Changing a minibinder one side chain or two at a time against a RelE/StbE toxin

A surface that mixes aromatic rings with acidic and basic side chains poses a chemical problem: a binder must cover the rings without stranding a charge away from water or a partner. The target here has such a surface. It is a type II toxin-antitoxin mRNA interferase toxin of the RelE/StbE family, from the Patescibacteria group. All structures and binding outcomes below are computed predictions, not measurements.

Target sequence: MKIQYDPGFIKQLKKTNVRIRKSFIKKIYVFQRNPNDVILRNHALHGEWKGYRSINVTADWRALYEEINEREEITAYFTFIGTHKDLYGW

Starting minibinder, 89 residues: SKLDEKLKAAARGEISDEELREEIKKGFSPEIKYIIEKVKKESGKTVSEDEVKEAVFEGVKELAKENGEIRVGRVKIRGYYILLTKLDQ

Predicted complex (target, then binder):
């Protein structure tokens, strides 16, 4: 699965503390090997977040992506990183 | 949801820009306040409700030109990043 990042995602990631950035890098390494690895808690979101999938970066932090399907390839397009509060307060 | 359906109608050109602005005012009111607080906390900058509403409106217009389903969550993310981009200038 190919991975791409929205410019807004990269901007937000750079604003996180180093602990979050390091955790994200570790989780992306896991994601590249197996997106369904249990440590990611990868799952589809529903309701207002329908169309997004979520992976755990830390206990509180989440990274959201959409799957872009082209006939021959699926790309994970990462668009948002934030806390659980950001997802449910926003 | 009713908001999702209104956003989809706006993207299809089935409601006026004025009606879309009213739907944003009504449907995103708690989110507008949350974003004002978040921007202040993260950047020290103060944005008005009108600035946030305009960014959300622009988010709907941008998403309408793109492939993919328009929904509240996509509008929220797009509007937020439009606002952040404006604050960087």
């Amino acid at each position: 699965m190919k991975i791409q990042y929205d410019p807004g995602f990269i901007k937000q990631l750079k604003k996180t503390n180093v602990r979050i950035r390091k955790s994200f890098i570790k989780k992306i390494y896991v994601f590249q090997r197996n997106p369904n690895d249990v440590i990611l808690r990868n799952h589809a979101l529903h309701g207002e977040w329908k169309g997004y999938r979520s992976i755990n970066v830390t206990a509180d932090w989440r990274a959201l992506y959409e799957e872009i399907n082209e006939r021959e390839e699926i790309t994970a397009y990462f668009t948002f990183i934030g806390t659980h509060k950001d997802l449910y307060g926003w | 949801s009713k908001l999702d359906e209104k956003l989809k109608a706006a993207a299809r050109g089935e409601i006026s820009d004025e009606e879309l602005r009213e739907e944003i005012k009504k449907g995103f009111s708690p989110e507008i306040k949350y974003i004002i607080e978040k921007v202040k906390k993260e950047s020290g900058k103060t944005v008005s409700e009108d600035e946030v509403k305009e960014a959300v409106f622009e988010g709907v217009k941008e998403l309408a030109k793109e492939n993919g389903e328009i929904r509240v969550g996509r509008v929220k993310i797009r509007g937020y990043y439009i606002l952040l981009t404006k604050l960087d200038q």

The binder meets the target mainly through its second and fourth helices. Each trial changes the running best, initially this starting design, and is compared with it.

Trial 1 makes the change I77->K in helix 4, where the isoleucine rests against the target's W49, Y52 and F80. Predicted binding is much weaker, and the model finds no reliable placement for the binder. A charge is probably costly to bury among these rings.

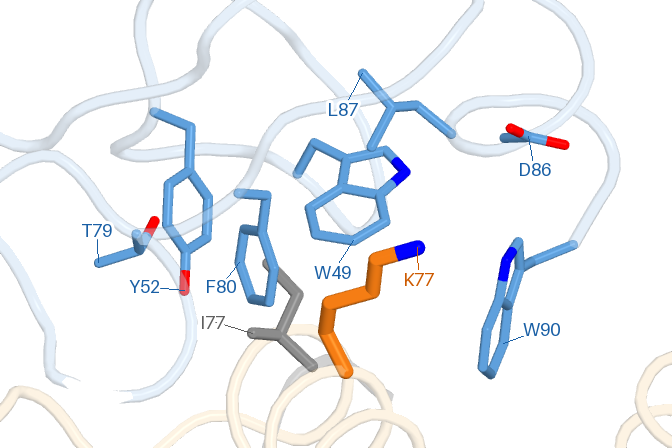
I77->K is shown near target W49, Y52 and F80, with the old side chain gray, the new one orange and target residues blue. The close-ups each come from a single predicted structure, whose polar contacts are dashed; the text counts only contacts that most of the models share.

Trial 2 combines E31->Q + L84->Y. In helix 2, E31 touches target W90 and lies near the like-charged E48, while L84 in helix 4 grazes target K11 and Q12. Predicted affinity falls. The complex becomes uncertain, and neither change can be singled out.

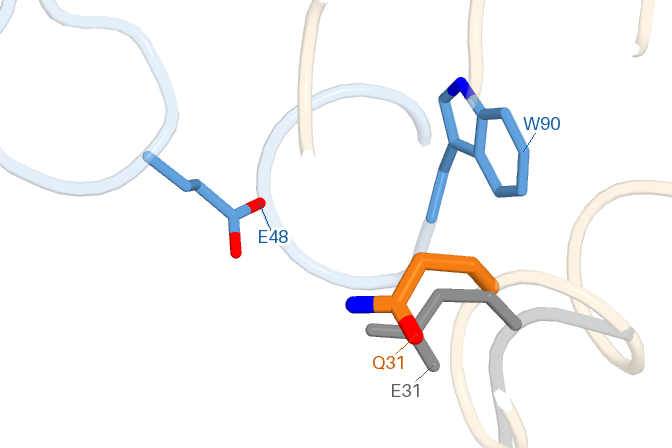
E31->Q is overlaid on the earlier pose, beside target E48 and W90.

Trial 3 tests K41->R, at a helix 2 position with no lasting target contact. The change is predicted to stabilize the complex and is carried forward. The arginine forms a salt bridge with target D86, plausibly because it reaches farther than lysine, and binder Y80 gains contact with target Q12.

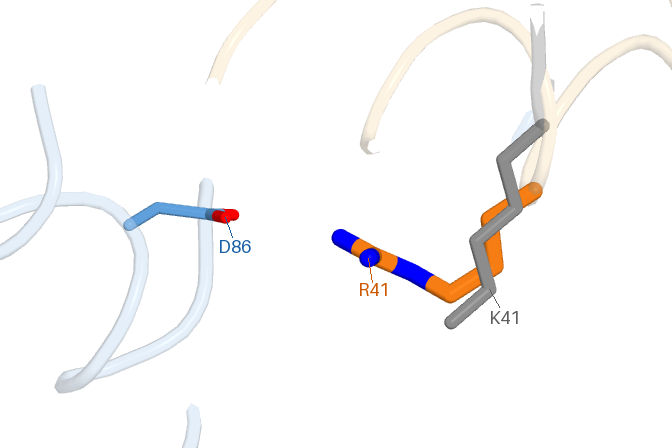
K41->R appears with target D86.

Trial 4 pairs V72->N + R74->Y in helix 4. V72 leans on target E48, and R74 lies against target Y52 while pairing with E66. Predicted affinity falls steeply, leaving no dependable pose. Tyrosine cannot keep the salt bridge, though either change may contribute.

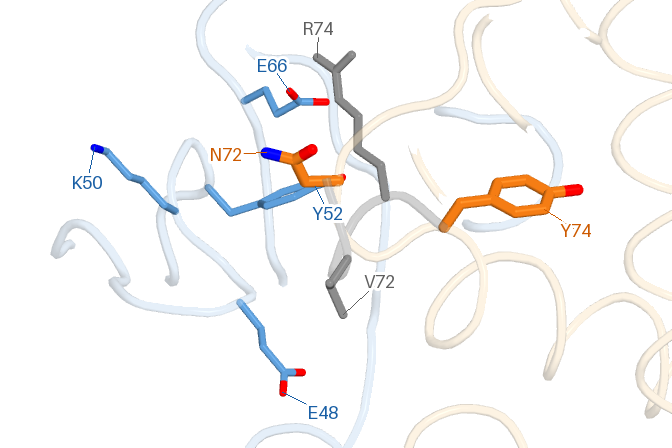
V72->N + R74->Y is drawn with target E48, K50, Y52 and E66.

Trial 5 introduces K76->W. This helix 4 lysine bridges to target E48, lies along W49 and W90, and hydrogen-bonds to the W90 backbone. The change is predicted to destabilize the complex greatly, and no trustworthy arrangement emerges. Lysine seems to do two jobs, offering a hydrocarbon stem to the rings and a charged tip to the acid, which tryptophan cannot match.

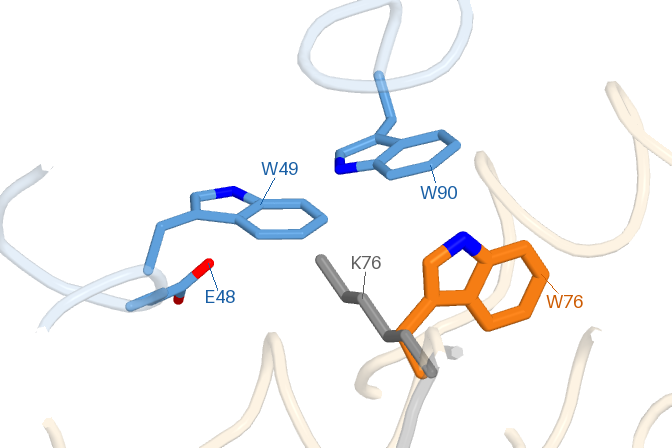
K76->W is shown with target E48, W49 and W90.

Trial 6 tries R71->D + Y80->I. From a loop, R71 bonds to the backbone of target K50 and pairs with E66, while Y80 in helix 4 touches target Q12 and W90. Predicted binding is far weaker, with no settled pose. Charge reversal beside E66 is a likely cost, but the lost ring may also matter.

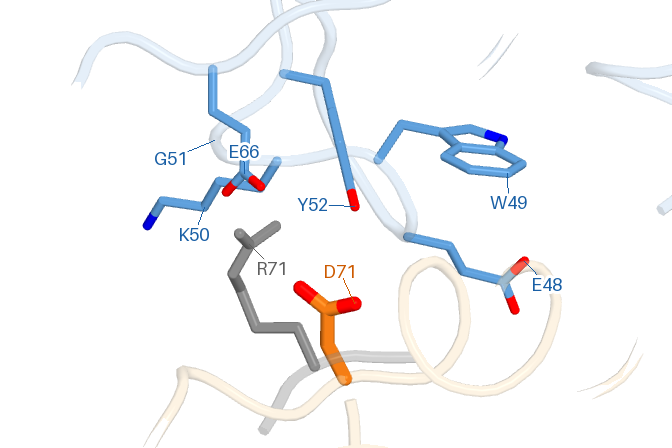
R71->D is overlaid on the earlier pose, near target E48, K50 and E66.

Trial 7 makes G73->K, at a helix 4 glycine whose backbone hydrogen-bonds to that of target E48. A large fall in predicted affinity follows, and the binder's position becomes unclear. Such a close approach between main chains probably leaves little room for a side chain.

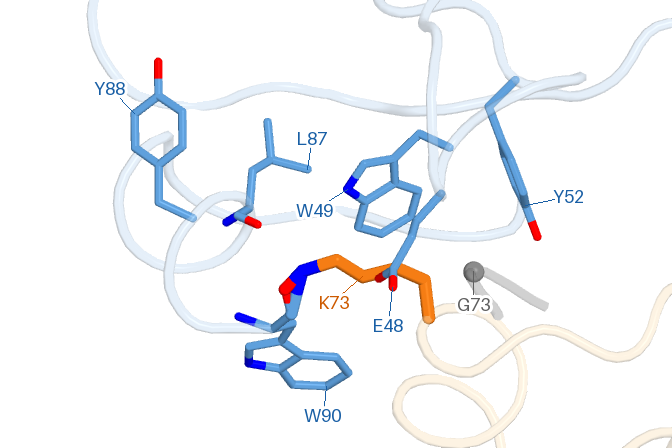
G73->K appears among target E48, W49, Y52 and W90.

Trial 8 combines E31->F + I35->T in helix 2. Both original residues touch target W90, and E31 also sits near the target's acidic E48. Predicted affinity rises sharply, and both changes join the running best. F31 lies against W90, T35 hydrogen-bonds to it, and binder K38 now touches it too. Relief of charge repulsion, aromatic packing and the new bond could each help, but their shares are not separated.

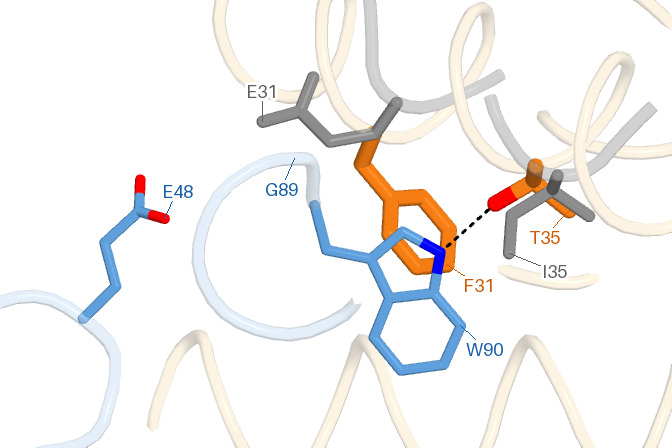
E31->F + I35->T is drawn with target E48, G89 and W90.

Trial 9 tests P30->S, where the helix 2 proline only brushes target G89 and W90. Predicted binding is much weaker. The binder adopts a different pose, with the serine hydrogen-bonding to target E48, W49 and the L87 backbone. Proline's rigidity may have supported the earlier arrangement, and new hydrogen bonds need not mean a better fit.

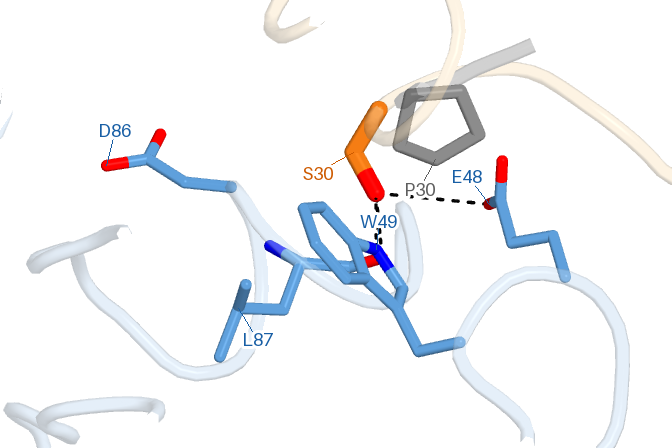
P30->S is shown near target E48, W49 and L87, with the old binder laid onto the new pose.

Trial 10 applies F31->D + Y80->F to two binder rings that contact target W90. Together they are predicted to destabilize the complex severely. The pose shifts, D31 ends up near the target's acidic D6, and the new phenylalanine makes no steady contact. Binder T35 and K38 lose their respective bond and packing with W90, and binder Y34 loses its bond to the target D86 backbone. The cluster around W90 appears to come apart.

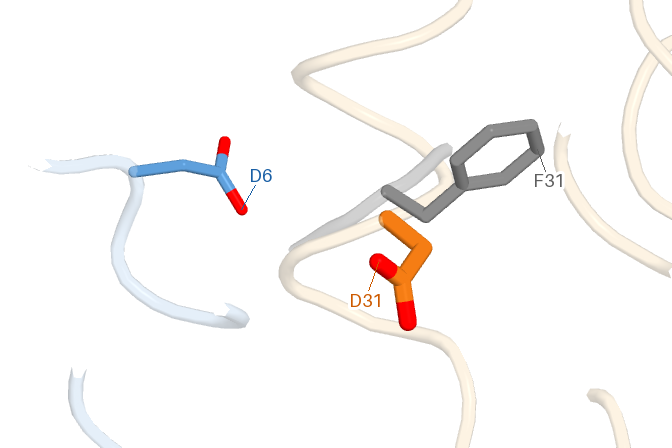
F31->D is shown near target D6, with the old binder laid onto the new pose.

Trial 11 joins F31->L + V72->N, at residues touching target W90 and E48 respectively. Predicted affinity falls a long way. Both replacements keep those contacts, yet three hydrogen bonds vanish: binder Y34 to the target D86 backbone, binder T35 to W90, and binder K76 to the W90 backbone. A local change in fit may thus disturb bonds elsewhere.

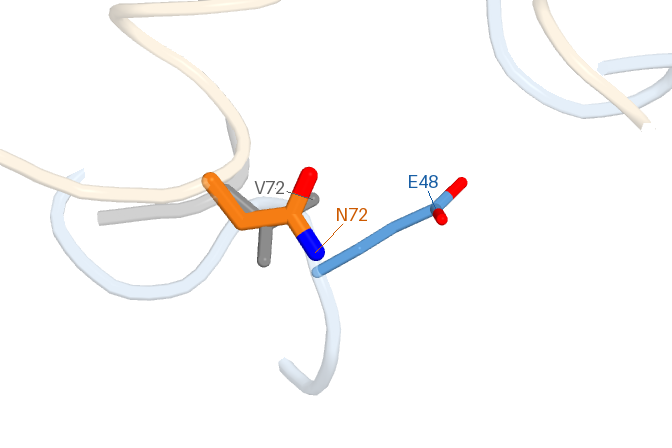
V72->N appears beside target E48.

Trial 12 makes E42->Y, replacing a helix 2 glutamate near the like-charged target D86. Predicted binding is weaker. The tyrosine only skims target T83, and although binder T85 gains a hydrogen bond to target K11, binder Y34 loses its bond to the D86 backbone. That loss may outweigh any relief of repulsion.

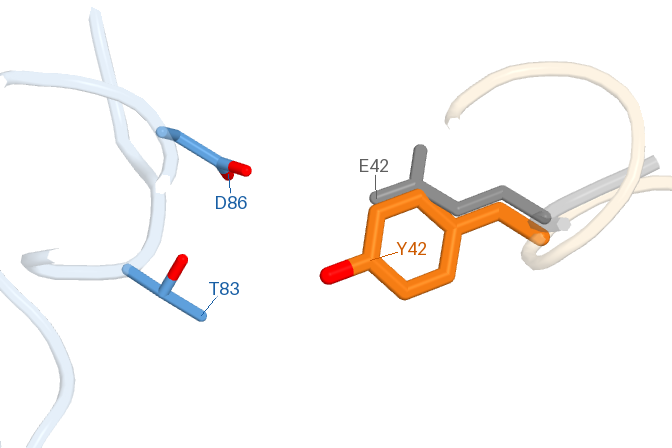
E42->Y is drawn with target T83 and D86.

Trial 13 pairs Y34->S + Y81->K. In helix 2, Y34 covers target K85, D86, G89 and W90 and bonds to both the side chain and backbone of D86. In helix 4, Y81 rests on target G8 and Q12 and bonds to the T79 backbone. The pair is predicted to destabilize the complex greatly, and no clear binding mode remains. Losing both rings probably loosens both helices from the target.

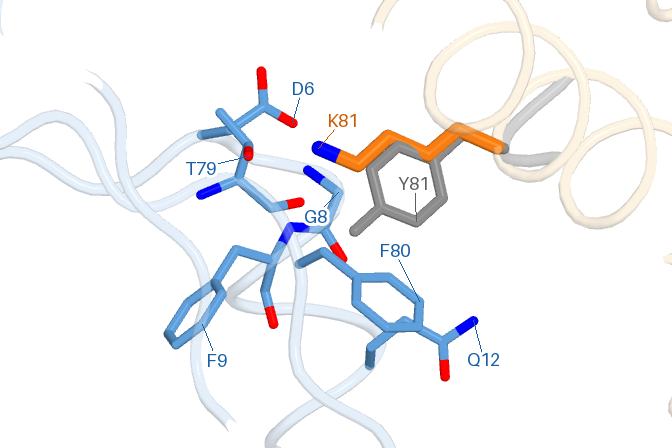
Y81->K is overlaid on the earlier pose, near target G8, Q12 and T79.

Trial 14 tries F31->L + D88->S. F31 contacts target W90, and D88 in helix 4 forms a salt bridge with target K11. Predicted affinity is essentially unchanged, so the running best stays. Leucine still meets W90, while serine has no stable partner. Binder R71 gains contact with target G51, and binder K38 leaves W90. Leucine therefore seems tolerable, which points to V72->N as the likelier cost in trial 11.

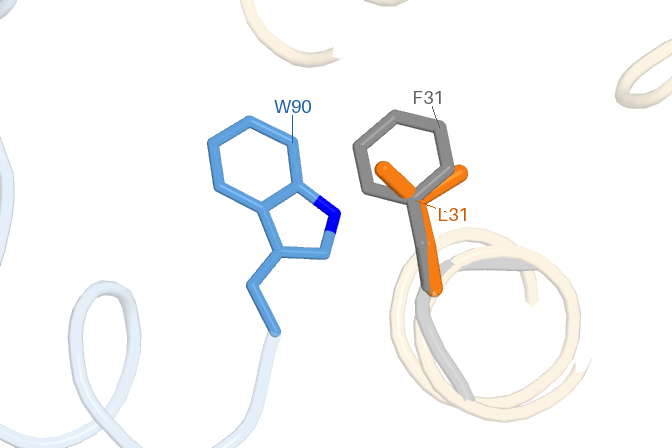
F31->L is shown against target W90.

Trial 15 introduces G73->I at the glycine bonded to the backbone of target E48. Predicted binding is far weaker, and the binder cannot be placed with confidence. An uncharged side chain fares as poorly as lysine, suggesting that bulk is the trouble.

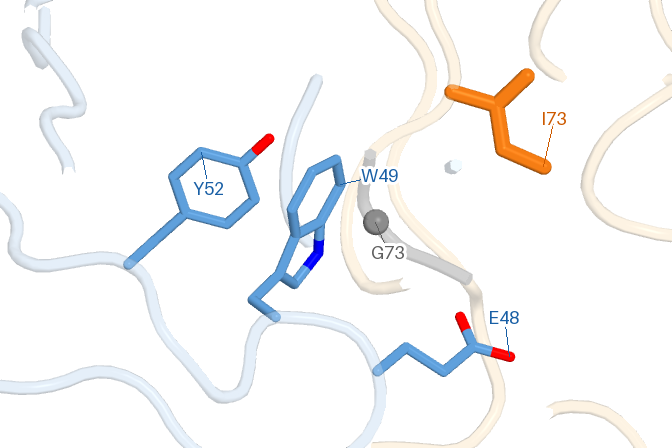
G73->I is overlaid on the earlier pose, near target E48, W49 and Y52.

Trial 16 repeats I77->K on the present running best, where the isoleucine still contacts target W49, Y52 and F80. Again predicted affinity falls steeply, with no reliable pose. The gains in helix 2 apparently cannot offset a charge in this aromatic patch.

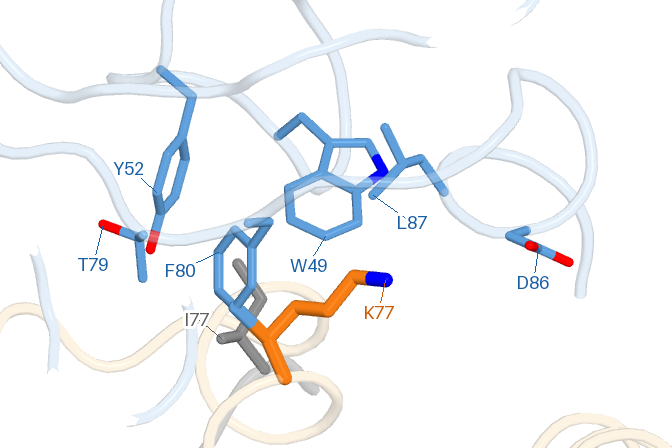
I77->K appears among target W49, Y52 and F80.

Trial 17 combines E42->N + G73->W, altering the acid near target D86 and the glycine bonded to target E48. Predicted binding is much weaker. The asparagine finds no steady partner, while the tryptophan contacts target W49, Y52, L87 and W90 in a shifted pose. Binder V72, R74 and K76 lose their packing against target E48, Y52 and W49 respectively, as though the large ring pries helix 4 out of place.

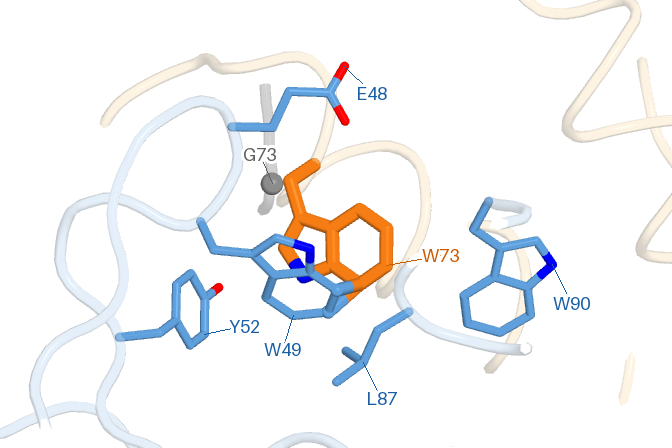
G73->W is drawn with target E48, W49, Y52, L87 and W90.

Trial 18 tests T85->D, at a helix 4 threonine in faint contact with target K11. Predicted binding is stronger, and the change is kept. The aspartate forms a salt bridge with K11, which likely turns a marginal contact into a useful one.

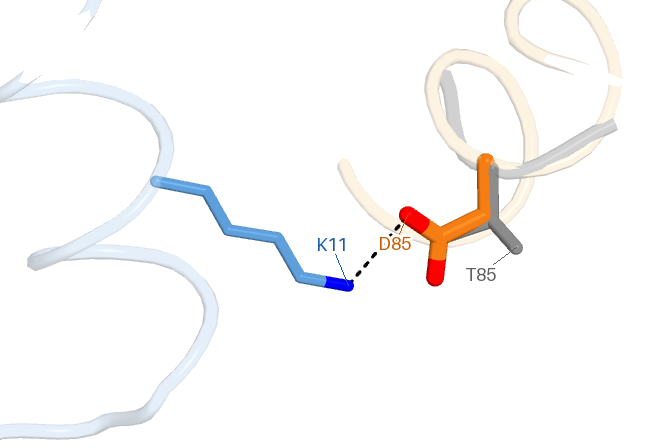
T85->D is shown beside target K11.

Trial 19 makes Y81->Q, where the tyrosine lies on target G8 and Q12 and bonds to the T79 backbone. This is predicted to destabilize the complex. Glutamine keeps the bond and the G8 contact but loses Q12, and binder R71 stops packing against target K50. The ring's breadth appears to matter beyond its hydrogen bond.

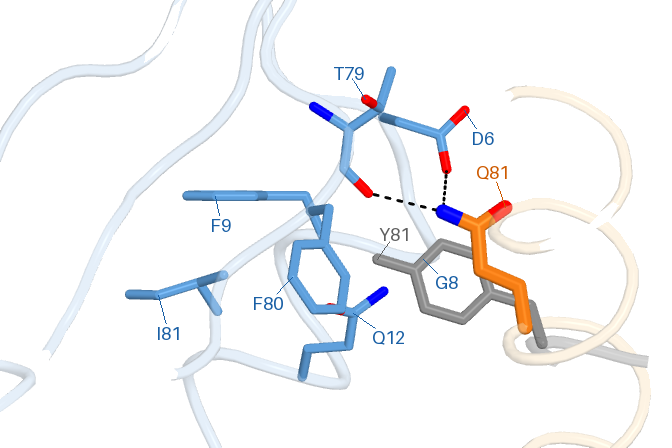
Y81->Q appears with target G8, Q12 and T79.

The overall best carries E31->F + I35->T + K41->R + T85->D. Its predicted binding is far stronger than the starting design's, and its interface is modelled with confidence.

Final sequence: SKLDEKLKAAARGEISDEELREEIKKGFSPFIKYTIEKVKRESGKTVSEDEVKEAVFEGVKELAKENGEIRVGRVKIRGYYILLDKLDQ

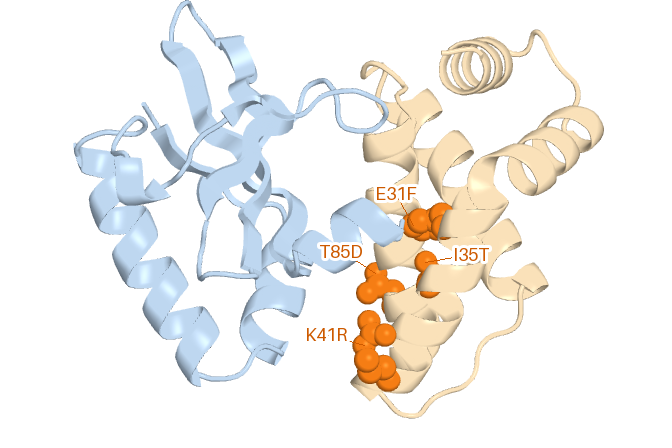
The whole final complex shows the target in pale blue and the binder in pale orange, with side chains that differ from the start as orange spheres.

The predictions favor a binder that covers the target's rings and pairs with the charges around them. In helix 4, that means glycine at 73 for the close backbone approach, hydrophobic I77 against target W49, Y52 and F80, and K76 serving both the rings and target E48. Binder V72 beside E48 and the broad ring of Y81 over target G8 and Q12 also seem worth keeping. Around target W90, the favored binder has a hydrophobic residue at 31, hydrogen-bonding T35, and tyrosines at 34 and 80.

Among the charges, the predictions favor binder R71 and R74 facing target E66, binder D85 facing target K11, and binder K38 and R41 near target D86, although the R41 salt bridge is not seen in the final model. They disfavor bulk at binder position 73, lysine at 77, tryptophan at 76, serine in place of P30 and tyrosine at 42, along with new contacts that come at the price of the established pose.